# Side-chain substitutions in a minibinder against a hemerythrin-like protein

The target is a hemerythrin-like domain-containing protein from Oceanospirillales.

Target sequence: MANQLNPSVIPQVALDFMNEDHGEAVELVNQLLIAIESDSSTKVSELLKAFFEHNQEHFAREEEQMIRVNFPPYSCHKGEHERVLEEMKTVISEWEASEDRSALQSYLTDTVANWLVNHISTMDTVTAMFVRQHS

Starting binder sequence: QSKEELEYDLAQLKRNAKRLKKALKKARKKKKKEGGDDDDEIKQFELFLKALEALIKEIEKKLKQ

Modelled complex:
């Protein structure tokens, strides 16, 4: 049975749209973990692209808010988003070349899961409260 | 924003400041143990801690008014 992320370990932040976007990210990770155990590499590829696009759109929504309120560490927060999206592109390219299910599973359960909790509890928490206080 | 809302936000920010300081201490300990290239992560946490501390001071100022 694939490891599933427990949505309740994801910290809530001060902005509802961010909490909704974080929840969707967890749902997509869990769908990916199920799909990795199936025979369908096409389904895995489709979900990987959906996961990338969701995070790209989510990051853009956060960045728009940071710009609107002149958030002082904007470039540092955006830089972390760019790093993560480039990492995802590399993982997607490696998946398309090799279809290595074990490597993809480790990326999701270790790298992504740890990053989500750490990023949300640090950068997103500060960003969301700053945006709420300056809106 | 009401006084009760500001007090709630302040408490949340102070708890998150402790969380961010703990993450920073862990990042510094990892860099010291492993050596090398964690300076960007440490710098990012330091900048966010500064922003968080500034926000705490803004809310404390509002509570004095």
């Amino acid at each position: 049975m694939a490891n599933q992320l427990n949505p309740s370990v994801i910290p809530q932040v001060a902005l509802d749209f961010m909490n909704e976007d974080h929840g969707e990210a967890v749902e997509l990770v869990n769908q990916l973990l199920i799909a990795i155990e199936s025979d369908s590499s096409t389904k895995v590829s489709e979900l990987l692209k959906a996961f990338f696009e969701h995070n790209q759109e989510h990051f853009a929504r956060e960045e728009e808010q940071m710009i609107r309120v002149n958030f002082p560490p904007y470039s540092c927060h955006k830089g972390e988003h760019e790093r993560v999206l480039e990492e995802m592109k590399t993982v997607i390219s490696e998946w398309e070349a090799s279809e290595d299910r074990s490597a993809l599973q480790s990326y999701l359960t270790d790298t992504v899961a740890n990053w989500l909790v750490n990023h949300i509890s640090t950068m997103d928490t500060v960003t969301a409260m700053f945006v709420r206080q300056h809106s | 924003q009401s006084k009760e809302e500001l007090e709630y936000d302040l408490a949340q920010l102070k708890r998150n400041a402790k969380r961010l300081k703990k993450a920073l201490k862990k990042a510094r300990k990892k860099k010291k143990k492993e050596g090398g290239d964690d300076d960007d992560e440490i710098k990012q946490f330091e900048l966010f801690l500064k922003a968080l501390e500034a926000l705490i001071k803004e809310i404390e100022k509002k509570l004095k008014q």

Every structure and every effect on binding described here comes from computation rather than experiment.

## 1. Glu58→Val

Binder Glu58 lies in helix 2 and has no assignable partner, because the starting design, the first reference, cannot be placed reliably on the target. With valine, predicted binding is reduced. The variant's placement is also uncertain, so contacts cannot explain the loss.

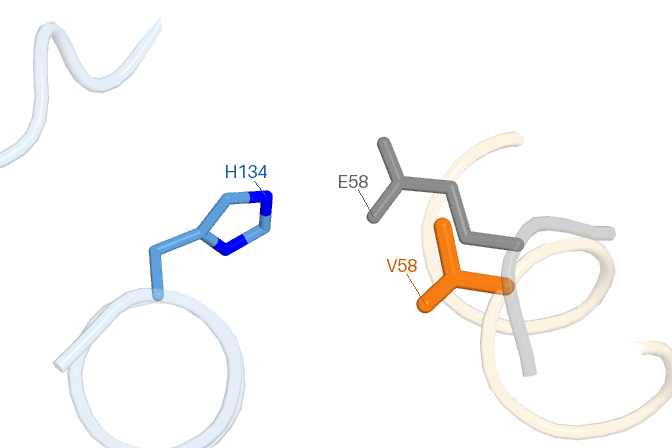
Glu58→Val near target His134, with the old side chain in gray, the new one in orange and the target in blue. In every panel, a dashed line is a polar contact in that particular model; the discussion ignores those that don't recur across predictions.

## 2. Gln44→Arg

Binder Gln44, also in helix 2, likewise has no defined contacts. Predicted binding is essentially unchanged. The long, positively charged arginine does not settle the binder into a pose, and the starting design remains the reference.

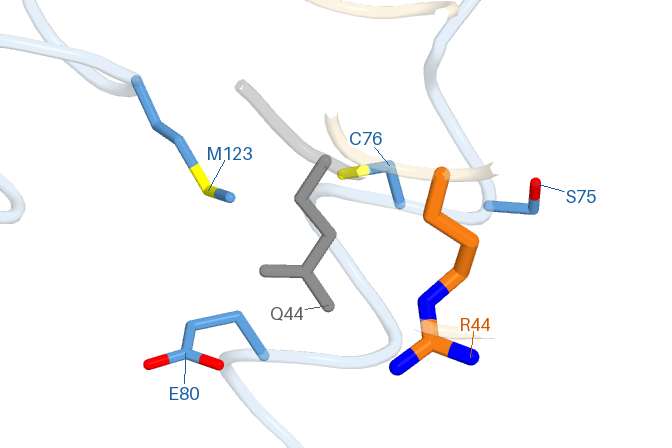
Gln44→Arg with target Ser75, Cys76, Glu80 and Met123.

## 3. Asp9→Glu + Arg19→Gln

These substitutions lengthen an acidic side chain and remove a positive charge in binder helix 1, where no partners can be assigned. Predicted binding stays about the same. The pose is still unresolved, and neither change is kept.

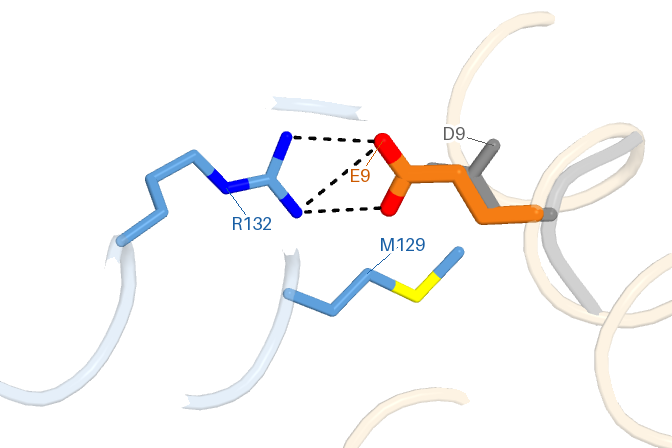
Asp9→Glu with target Met129 and Arg132, the two binders superimposed.

## 4. Gln12→Glu

Binder Gln12, in helix 1 and without an established contact, exchanges its amide for a carboxylate of similar size. The variant is expected to be a much stronger binder and becomes the reference.

A defined pose emerges, with Glu12 against target Met129. The added negative charge may favor this orientation or stabilize a helix rich in lysine and arginine, but the methionine contact alone does not explain so large a gain.

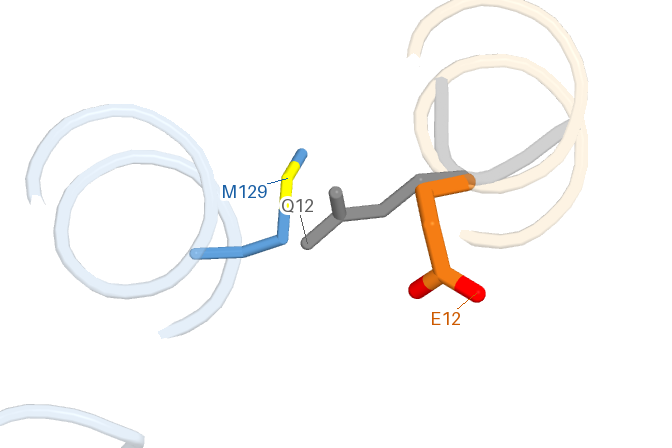
Gln12→Glu beside target Met129, with the earlier binder laid onto the variant's pose.

## 5. Asp9→Thr + Asn16→Met

In binder helix 1, Asp9 hydrogen-bonds to target His134 and Asn16 rests against target Val126. Replacing both sharply reduces predicted binding, and the reference stands.

The variant has no reliable pose. Loss of the carboxylate, crowding by the longer methionine, or both could be responsible.

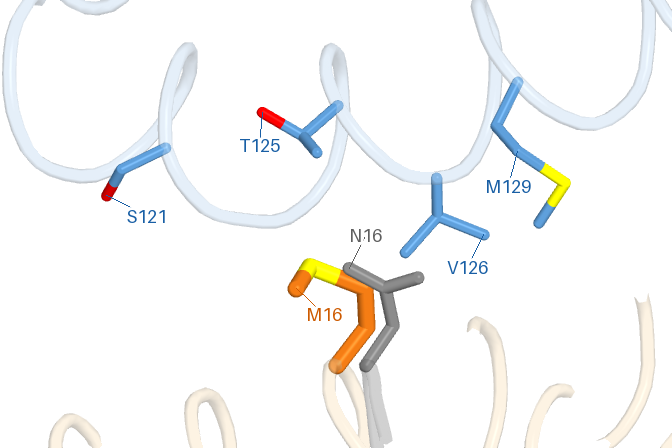
Asn16→Met with target Ser121, Thr125, Val126 and Met129.

## 6. Gln44→Thr

In the reference, binder Gln44 lies against target Gly79 and Glu80. Predicted binding is improved, and threonine is carried forward alongside Glu12.

The pose shifts, and Thr44 meets target Cys76, a small, fairly nonpolar partner that plausibly suits its methyl group. Binder Asp9 gives up target His134 for a salt bridge with Arg132 and packing against Met129, while binder Gln1 gains a hydrogen bond to target Gln133. Binder Tyr8 and Glu12 leave target Gln133 and Met129, respectively. The benefit probably reflects this whole rearrangement.

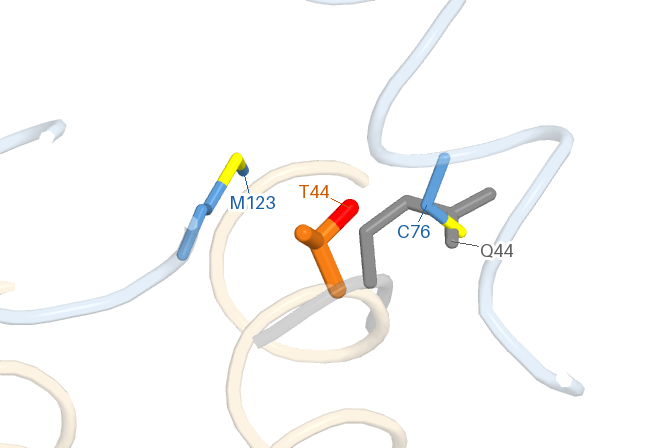
Gln44→Thr with target Cys76 and Met123, the earlier binder laid onto the variant's pose.

## 7. Asp9→Ser + Ala51→Tyr

Binder Asp9 touches target Met129 and pairs with Arg132, while Ala51, in binder helix 2, sits against target Pro73. The variant is expected to be a much weaker binder and is set aside.

It adopts a different pose, with Ser9 hydrogen-bonded to target Arg83. Tyr51 hydrogen-bonds to target Glu80 and Trp115 and packs among Glu80, Asn118, His119, Thr122 and Met123. The lost salt bridge or the bulky ring may displace the binder, and the new contacts apparently do not make up for the old fit.

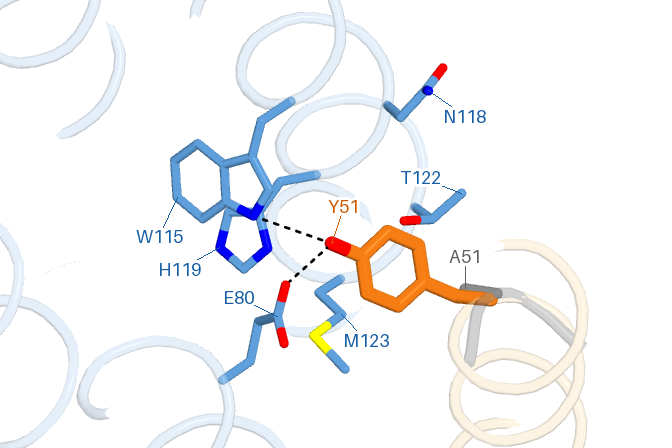
Ala51→Tyr with target Glu80, Trp115, Asn118, His119, Thr122 and Met123, the earlier binder laid onto the variant's pose.

## 8. Leu52→Val + Leu55→Ile + Lys62→Arg

Along binder helix 2, Leu52 touches target Val126, Leu55 lies across target Met129, Phe130 and Gln133, and Lys62 hydrogen-bonds to that same glutamine. Predicted binding is greatly reduced, so none of the changes is adopted.

Val52 still reaches Val126, but Ile55 and Arg62 make no lasting contact. Binder Leu13 and Asn16 now meet Val126 too, and binder Leu47 moves from target Pro73 to Cys76. Disengagement at positions 55 and 62 is the likeliest cause, although no substitution is tested alone.

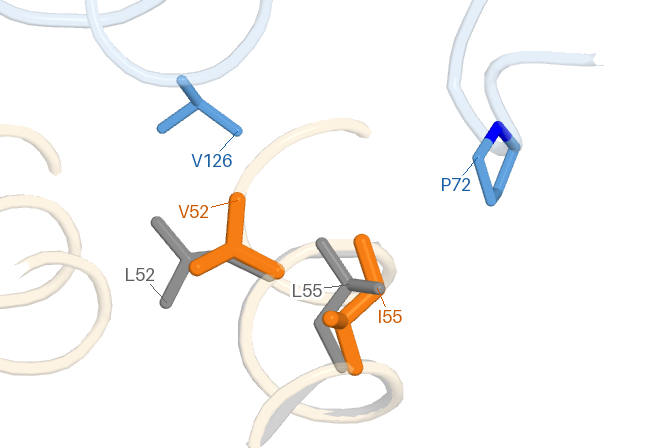
Leu55→Ile and Leu52→Val with target Pro72 and Val126, the two binders superimposed.

## 9. Leu52→Ile

Binder Leu52, which contacts target Val126, is replaced by its isomer. A much weaker binder is expected, and leucine stays.

Ile52 keeps the Val126 contact, and binder Glu12 regains target Met129. However, binder Asn16, Arg19 and Leu20 lose target Thr125, Ser121 and Thr122, respectively. The same bulk in a different shape seems to disturb how the neighboring helix sits on the target.

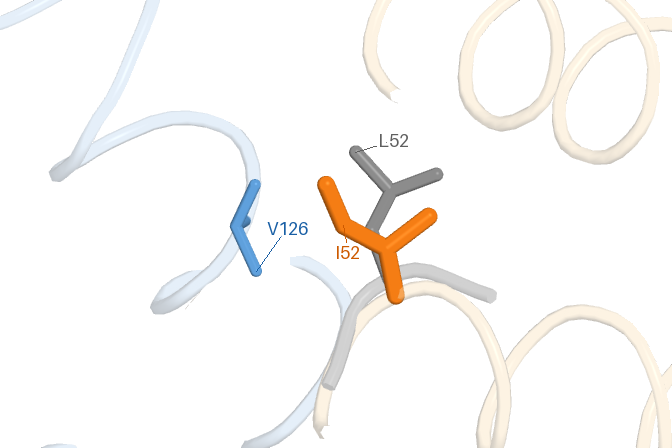
Leu52→Ile beside target Val126.

## 10. Asn16→Phe

Binder Asn16 rests on target Thr125 in the reference. With phenylalanine, predicted binding falls steeply, and the variant is dropped.

No dependable pose remains. The ring probably needs more room than exists between helix 1 and the target, a reading that also fits the Met16 in variant 5.

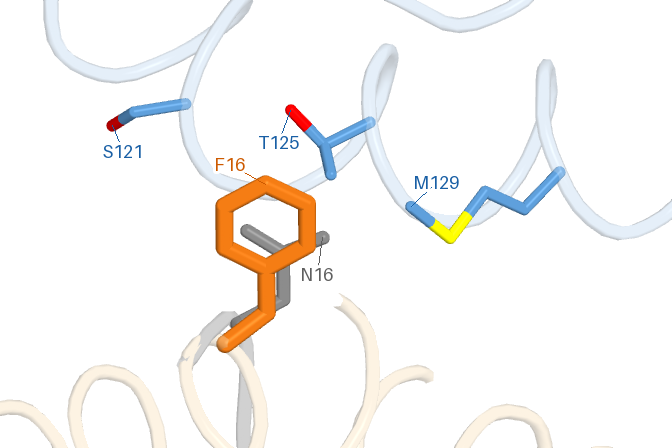
Asn16→Phe with target Ser121, Thr125 and Met129.

## 11. Arg19→Ala + Ile59→Val

Binder Arg19 contacts target Ser121, and Ile59, in binder helix 2, contacts target Gln133. Shortening both reduces predicted binding, leaving the reference in place.

Val59 still meets Gln133, but Ala19 has no persistent partner and binder Leu20 loses target Thr122. Thinner packing at either site could account for the decline.

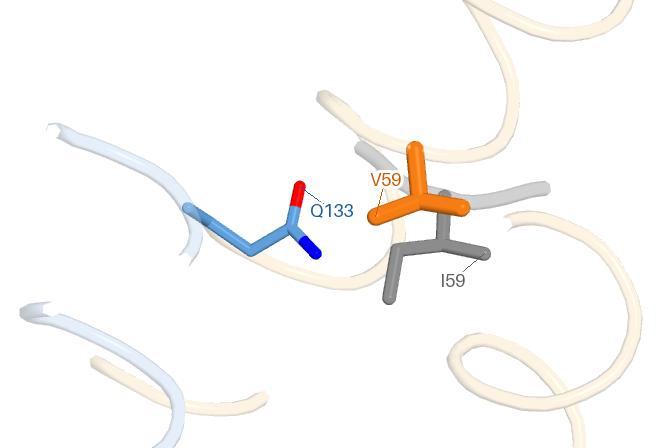
Ile59→Val beside target Gln133.

## 12. Asn16→Ala + Ala51→Gln + Leu52→Val

Binder Asn16, Ala51 and Leu52 touch target Thr125, Pro73 and Val126, respectively. This variant is expected to be a stronger binder, and all three substitutions enter the reference.

Ala16 and Val52 keep the same partners with smaller side chains, while Gln51 extends across target Pro72, Pro73, Val126 and Phe130. Flexible glutamine may follow this nonpolar surface with its methylene groups in a way that tyrosine cannot, though the gain belongs to the combination. Valine's presence here suggests that branching near the backbone is not enough to explain the loss with Ile52.

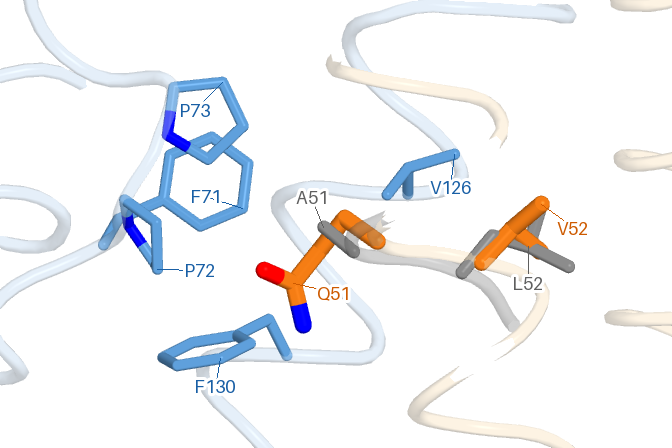
Ala51→Gln and Leu52→Val with target Phe71, Pro72, Pro73, Val126 and Phe130.

## 13. Leu55→Val

Binder Leu55 spans target Met129, Phe130 and Gln133. Predicted binding is severely reduced, and leucine is retained.

The variant can no longer be placed with confidence. Valine is probably too short for this patch, and since isoleucine also loses contact in variant 8, leucine's shape appears to matter as well as its size.

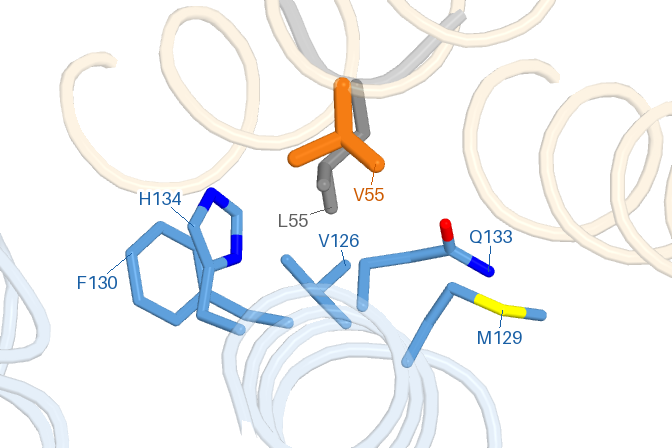
Leu55→Val with target Val126, Met129, Phe130, Gln133 and His134, the variant laid onto the earlier pose.

## 14. Arg19→Ala + Leu20→Ile + Lys26→Glu

In binder helix 1, Arg19 now touches target Ser121 and Thr122, Leu20 touches Thr122, and Lys26 has no regular partner. The variant is expected to be a far weaker binder and is not kept.

Ile20 holds Thr122, Ala19 only grazes the arginine's partners, and Glu26 remains unengaged. Elsewhere, binder Leu13, Phe45 and Leu47 gain target Val126, Met123 and Cys76, respectively, but binder Phe48 loses target His77, and binder Gln51 loses target Pro72 and Val126. The changes in helix 1 may therefore act by unsettling helix 2, though their separate roles are unknown.

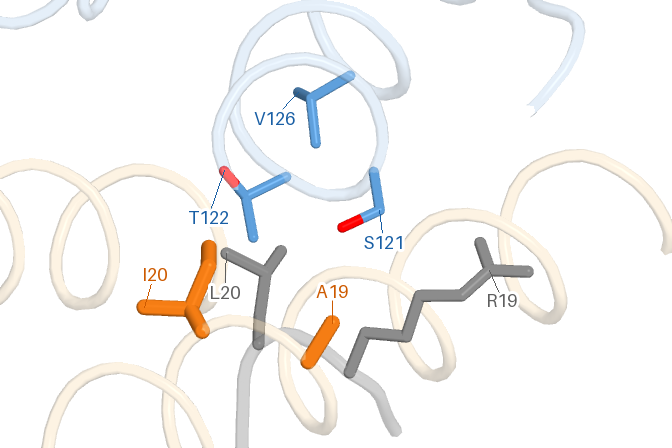
Arg19→Ala and Leu20→Ile with target Ser121, Thr122 and Val126.

## 15. Asp38→Met

Binder Asp38 lies in the loop between the helices, clear of the target. Predicted binding is practically unchanged, and aspartate stays. Methionine finds no partner either, so its hydrophobic side chain presumably adds nothing to the interface.

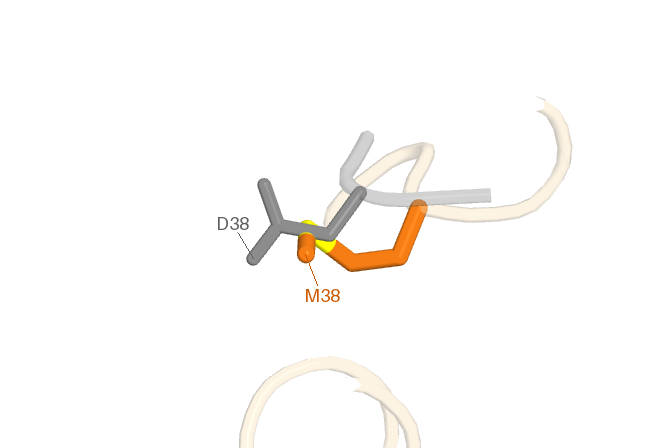
Asp38→Met, with no target residue near enough to be drawn.

## 16. Arg19→Ala + Leu47→Val

Binder Arg19 lies against target Ser121 and Thr122, while Leu47, in binder helix 2, only brushes target Pro73 and Cys76. Predicted binding is improved, and both substitutions are kept.

Val47 now packs against Pro73 and Cys76, whereas Ala19 makes only glancing contact with Ser121 and Thr122. A closer fit of the compact valine is a plausible reason, especially as Ala19 also occurs in two variants with reduced predicted binding, but neither substitution is isolated.

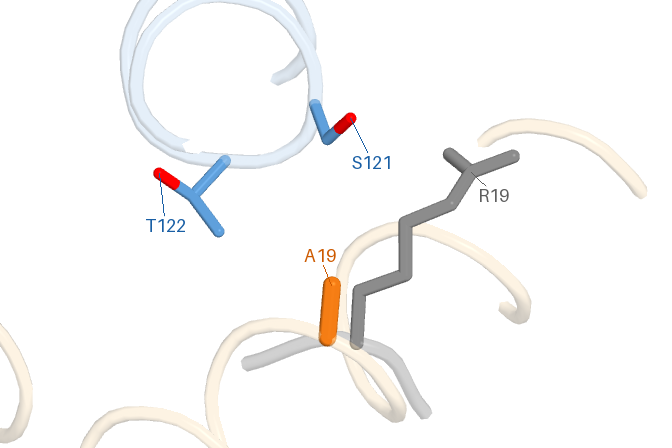
Arg19→Ala with target Ser121 and Thr122.

## The final design and what the target favors

Variant 16 is the best design overall and is expected to be a much stronger binder than the start, with a confidently modelled interface. It carries Gln12→Glu + Asn16→Ala + Arg19→Ala + Gln44→Thr + Leu47→Val + Ala51→Gln + Leu52→Val.

Final binder sequence: QSKEELEYDLAELKRAAKALKKALKKARKKKKKEGGDDDDEIKTFEVFLKQVEALIKEIEKKLKQ

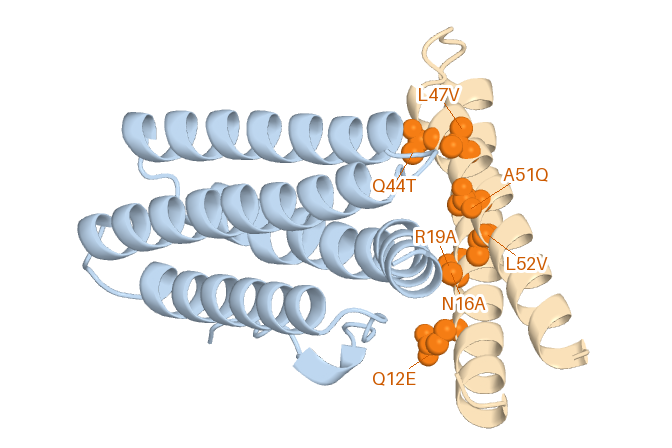
The final complex, with the target in pale blue, the binder in pale orange and the side chains that differ from the start as orange spheres.

The predictions favor a binder whose helix 2 closely fits a largely nonpolar target surface. Compact Thr44 and Val47 cover target Pro73, Cys76 and Met123. Binder Phe48, never varied, sets its ring among target Phe71, Pro73, His77, Met123 and Val126. Flexible Gln51 reaches from the target's prolines to Phe130, leucine or valine at position 52 meets target Val126, and position 55 favors leucine against target Met129, Phe130 and Gln133.

On helix 1, the favored design has a small residue at position 16 facing target Thr125, with Leu13 and Leu20 on target Met129 and Thr122. Glutamate is favored at binder position 12, although it has no direct contact in the final model. Polar groups secure one end of the interface: binder Asp9 pairs with target Arg132, binder Glu58 hydrogen-bonds to target His134, and binder Gln1, Asp9 and Lys62 hydrogen-bond to target Gln133, against which binder Ile59 also rests.

The predictions argue against phenylalanine at position 16, isoleucine at 52 and valine at 55 or 58. Less certainly, because the evidence comes from combined substitutions, they disfavor removing the acid at 9 or placing methionine at 16, tyrosine at 51 or isoleucine at 55. Overall, they reward side chains whose shape fits the site more than added bulk or hydrophobicity.